Tuning a nanobody against DNA polymerase III subunit chi

The starting design was a 119-residue nanobody modelled against helices and loops of bacterial DNA polymerase III subunit chi, which it met with all three CDRs and part of its framework. All structures and binding effects described here are computational estimates, and only experiments could confirm them.

Target sequence: MTRIDFYQLDPQQHSVDRVVCELCQKAYENKQFTLLLTQSEQQSAHLDRQLWVFEDDSFIPHDAQESEEFMSPILIHNEPALTDERQLLINLADAIPTYFAQFERVIELVTENNRALAREHYNYYRERGYPLTHHKL

Starting nanobody, numbered sequentially rather than by an antibody scheme: EVQLVESGGGLVQPGRSLTLSCAASGFTFDNSPSGWYRQAPGKQRELVAAISLYSTYYADSVKGRFTISRDNAKNSIYLQMNSLRPEDTALYYCARGTLYGGYWSKIVWGQGTQVTVSS

The binder's L47, A50, S52 and Y57 gathered around target W52, while binder S52 and the backbone of L53 hydrogen-bonded to target D63. In the framework, Y37 bonded to the backbone of target S58, and binder D60 formed a salt bridge with target R49. CDR3 reached target Y28, K31, F33, F59, P61 and F70. Each variant was built on the current lead, initially this design, and compared with it.

The first mutation, S52R, replaced the CDR2 serine that lay against target W52 and bonded to target D63. The variant was predicted to bind worse. It had no reliable pose, so its contacts could not be read. Arginine can pair with aspartate, but was probably too long for the space that serine occupied.

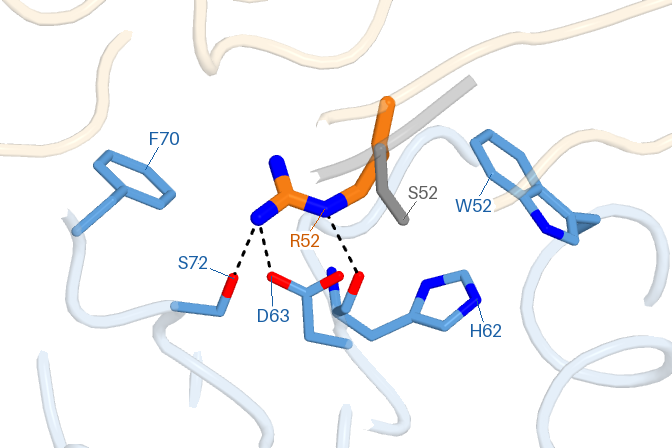
S52R beside target W52, H62, D63, F70 and S72, with the old side chain in gray, the new one in orange and target residues in blue. Dashes in these pictures mark polar contacts in a single prediction; some don't hold up in repeat predictions, and the text doesn't count them.

S34V changed a CDR1 serine that only grazed target F59. Predicted binding was worse, and the nanobody could not be placed with confidence. Although valine might seem a good partner for phenylalanine, this position may need a smaller or more polar side chain.

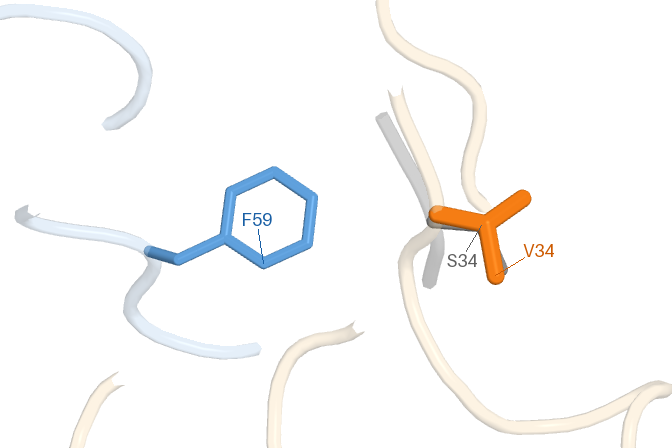
S34V shown with target F59.

In CDR2, Y57L exchanged a tyrosine that rested on target R49, W52 and V53. This variant was expected to bind worse. No dependable pose emerged, but leucine plausibly could not cover that stretch of helix as a broad, flat ring did.

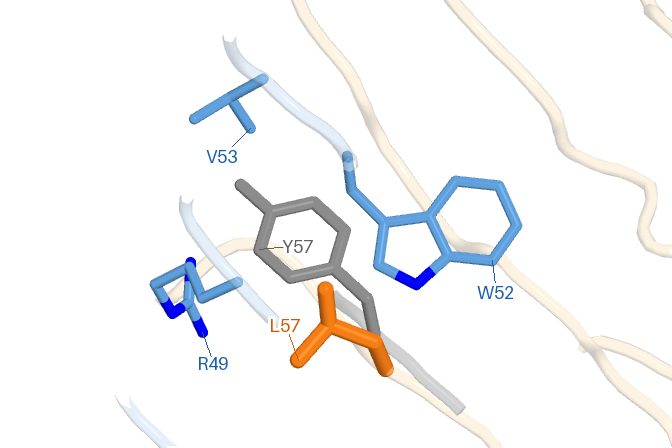
Y57L facing target R49, W52 and V53.

L99I moved the branch point of a CDR3 side chain that contacted target F70. The variant was predicted to bind about as well as the current lead and was not kept. Isoleucine made no consistent target contact, binder P33 left target F70, and binder Y37 lost its bond to target S58. Gains elsewhere may have compensated: binder P33 and A95 met target W52 and F59, respectively, and the backbone of binder W104 bonded to target Y28.

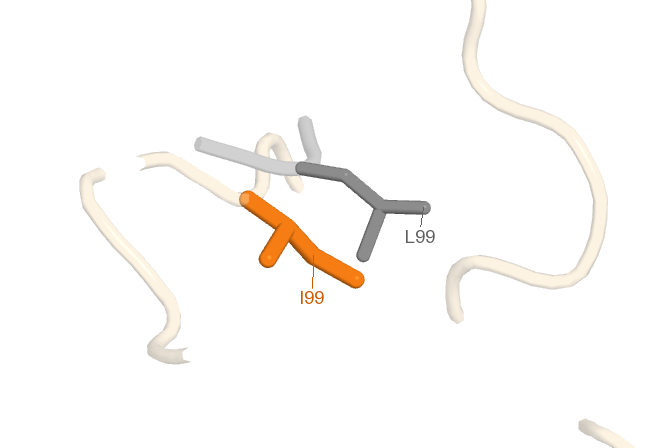
L99I with the old binder laid onto the new pose and no target residue near enough to draw.

N31L+S34L put leucines at two CDR1 positions on the edge of the interface, where N31 brushed target E69 and F70 and binder S34 brushed target F59. The pair was predicted to bind worse and gave no trustworthy pose. Neither mutation could be blamed alone, though the result echoed the earlier hydrophobic replacement of S34.

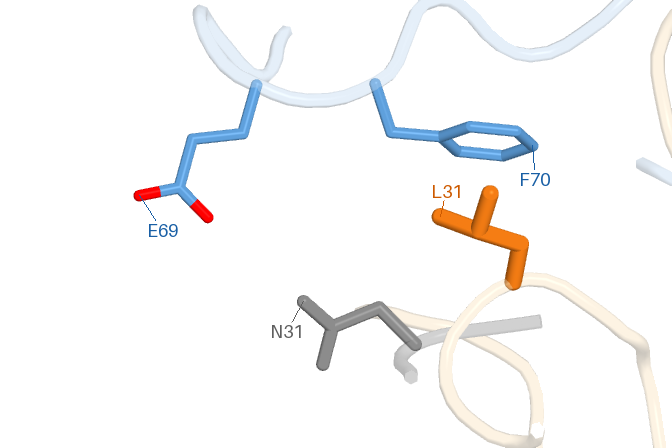
N31L near target E69 and F70.

Y54L+Y103R replaced two tyrosines, the first in CDR2 against target Q65 and the second in CDR3 against target F33. Predicted binding hardly changed, and the current lead stayed. Each new side chain kept the same partner, suggesting that leucine and the long stem of arginine could supply the packing needed in this setting.

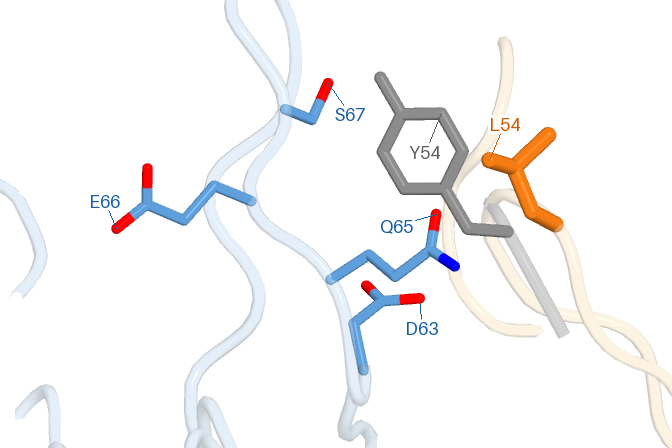
Y54L alongside target D63, Q65, E66 and S67.

S34R+A50M enlarged both the serine at the fringe of target F59 and a CDR2 alanine that sat against target W52. The variant was predicted to bind far worse, with no credible placement on the target. Crowding was a likely cause, since alanine in direct contact with a ring often has little room to grow, but either mutation could have been responsible.

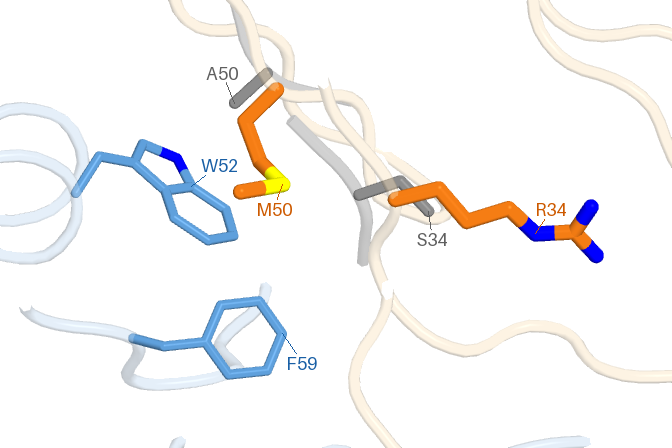
S34R+A50M with target W52 and F59.

P33V+Y57A altered the CDR1 proline that touched target P61 and F70, along with the tyrosine spanning target R49, W52 and V53. Computed binding was far worse, and the pose was uncertain. Alanine removed the ring, as leucine had before, while losing proline may also have loosened CDR1. The two effects could not be separated.

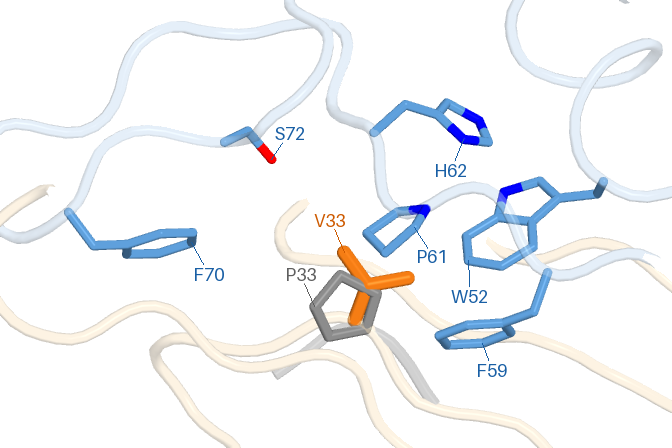
P33V among target W52, F59, P61, H62, F70 and S72.

S52D introduced an acid in place of the serine that contacted target W52 and bonded to target D63. This variant was predicted to bind far worse. There was no reliable pose to inspect, but trading a hydrogen-bond donor for a negative charge beside an aspartate probably turned attraction into repulsion.

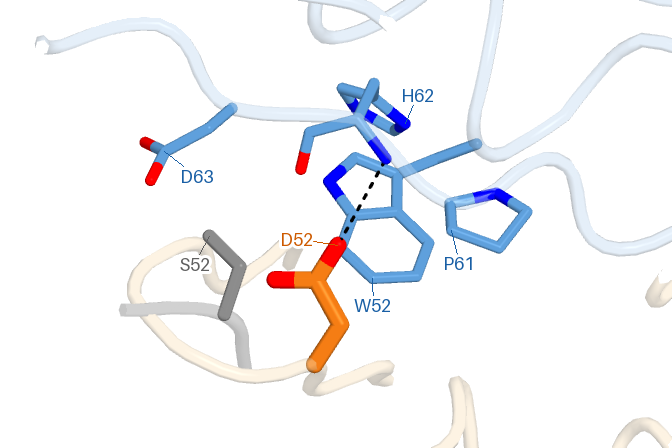
S52D beside target W52, P61, H62 and D63.

R96I+G101D changed two CDR3 residues, an arginine that scarcely reached target F59 and a glycine with no lasting target contact. The pair was predicted to bind far better and became the current lead. The new side chains touched the target no more than the old ones had. Elsewhere, binder R45 now lay against target D57 and bonded to its backbone, and binder S52 added packing against target D63, while binder L53 left target S67. Direct contacts at the mutated sites did not explain the gain. One or both mutations may have reshaped CDR3 and let the nanobody seat differently.

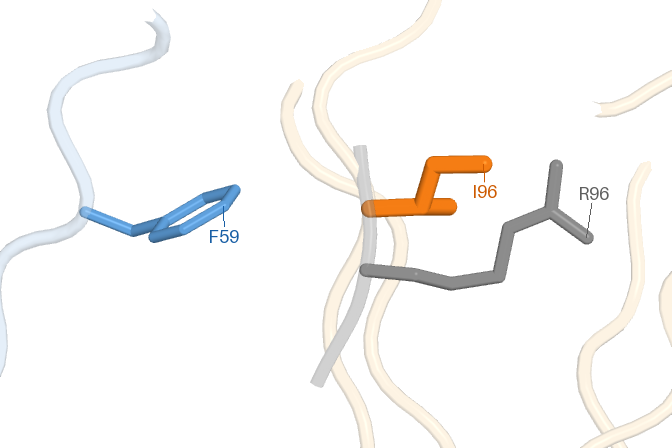
R96I shown with target F59.

On this new background, S52T+Y54F made two conservative changes in CDR2. Binder S52 touched target W52 and bonded to target D63, while binder Y54 lay against target D63 and Q65 and bonded to that aspartate through its backbone. The variant was predicted to bind far worse and could not be positioned reliably. Threonine's extra methyl group may have crowded a snug site, although loss of the tyrosine hydroxyl could also have mattered.

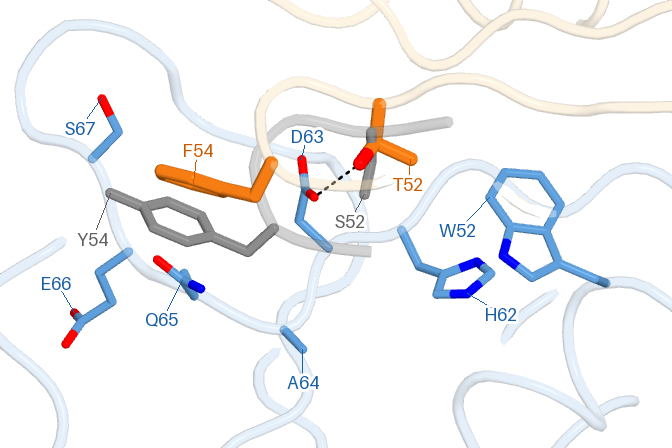
S52T+Y54F with target W52 and the loop from H62 to S67.

G35A+S52D combined a change to a CDR1 glycine, which skimmed target F59, with aspartate at the serine held between target W52 and D63. Modelled binding was far worse. Binder A35 only grazed target W52, and binder D52 sat near the like charges of target D48 and D63. Hydrogen bonds from binder Y54 to target D63 and from binder S55 to target D48 disappeared. This supported repulsion as the reason aspartate had also fared badly alone.

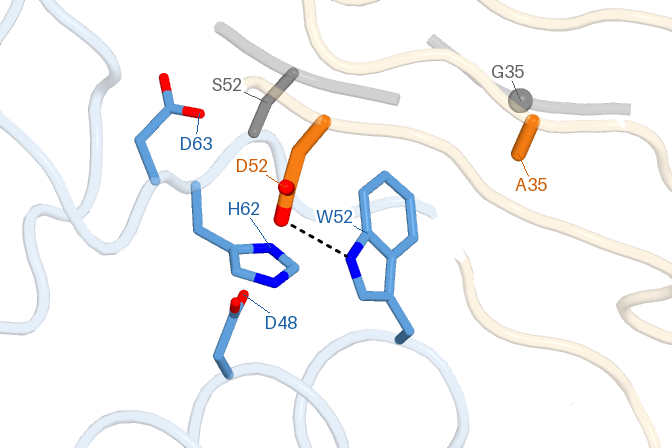
G35A+S52D near target D48, W52, H62 and D63.

Y54L was then tried alone, replacing the tyrosine that contacted target D63 and Q65. It was predicted to bind far worse than the current lead. Leucine kept only the contact with target Q65, losing both the packing and the backbone bond to target D63, and binder R45 let go of target D57. The same mutation had been tolerated alongside Y103R in the starting design, where Y54 leaned only on target Q65. The ring had probably become more important once it engaged the aspartate, though Y103R might have masked a cost earlier.

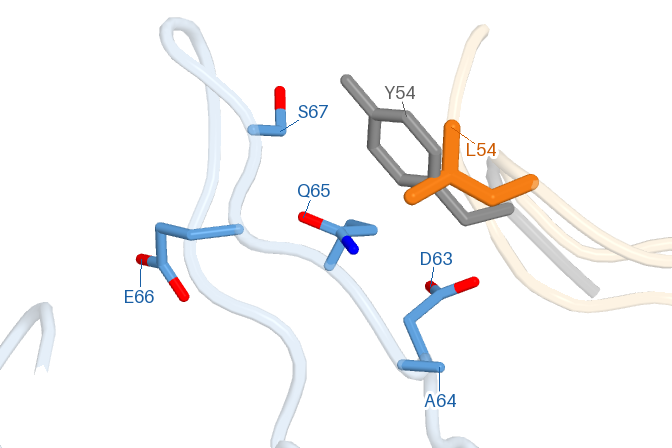
Y54L beside target D63, A64, Q65, E66 and S67.

I107L reshaped a CDR3 side chain that nestled against target Y28, F59 and P61. The variant was predicted to bind far better and became the current lead, retaining R96I+G101D. Leucine kept target F59 and P61 but exchanged target Y28 for S58. Binder Y37 gained packing against target D57 and S58 and a hydrogen bond to the backbone of target F59, while binder Q44 and W104 lost contact with target D56 and Q32, respectively. Moving the branch away from the backbone apparently let this target loop settle closer to the framework.

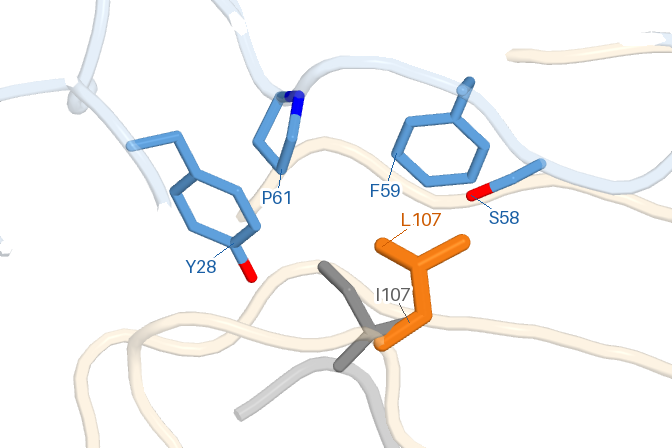
I107L among target Y28, S58, F59 and P61.

Y58W enlarged a CDR2 tyrosine that made only glancing contact with target R49. Binding was predicted to be worse, so the mutation was dropped. Tryptophan touched that arginine just as lightly, and the contacts offered no explanation for the loss.

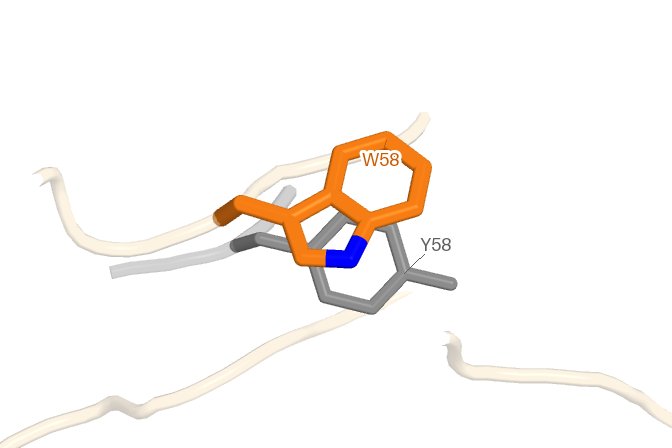
Y58W, with no target residue close enough to be drawn.

The best design overall carried R96I+G101D+I107L. It was predicted to bind far better than the starting design, with a confidently modelled interface.

Final sequence: EVQLVESGGGLVQPGRSLTLSCAASGFTFDNSPSGWYRQAPGKQRELVAAISLYSTYYADSVKGRFTISRDNAKNSIYLQMNSLRPEDTALYYCAIGTLYDGYWSKLVWGQGTQVTVSS

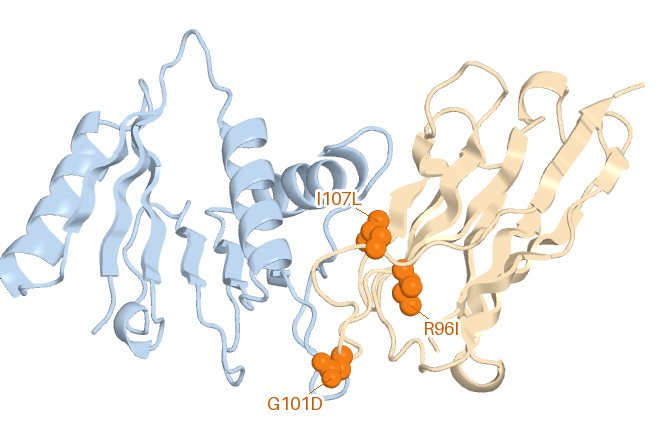
The whole final complex, with the target in pale blue, the binder in pale orange and side chains that differ from the start as orange spheres.

Taken together, the predictions favored a binder that surrounded target W52 with P33, L47, a small A50 and an aromatic Y57. Target D63 was best served by serine at binder position 52 and backbone bonds from L53 and Y54, with that tyrosine retained. The target loop from D57 to P61 suited leucine at binder position 107, supported by hydrogen bonds from framework Y37 and R45. Binder L99 and W104 provided hydrophobic cover around target F33, binder D60 paired with target R49, and R96I+G101D was favored as a pair despite little direct contact.

The predictions argued against charge or extra bulk at binder position 52, especially an acid near target D48 and D63. They also disfavored removing the ring of binder Y57, putting tryptophan at binder position 58, and every variant that enlarged binder S34.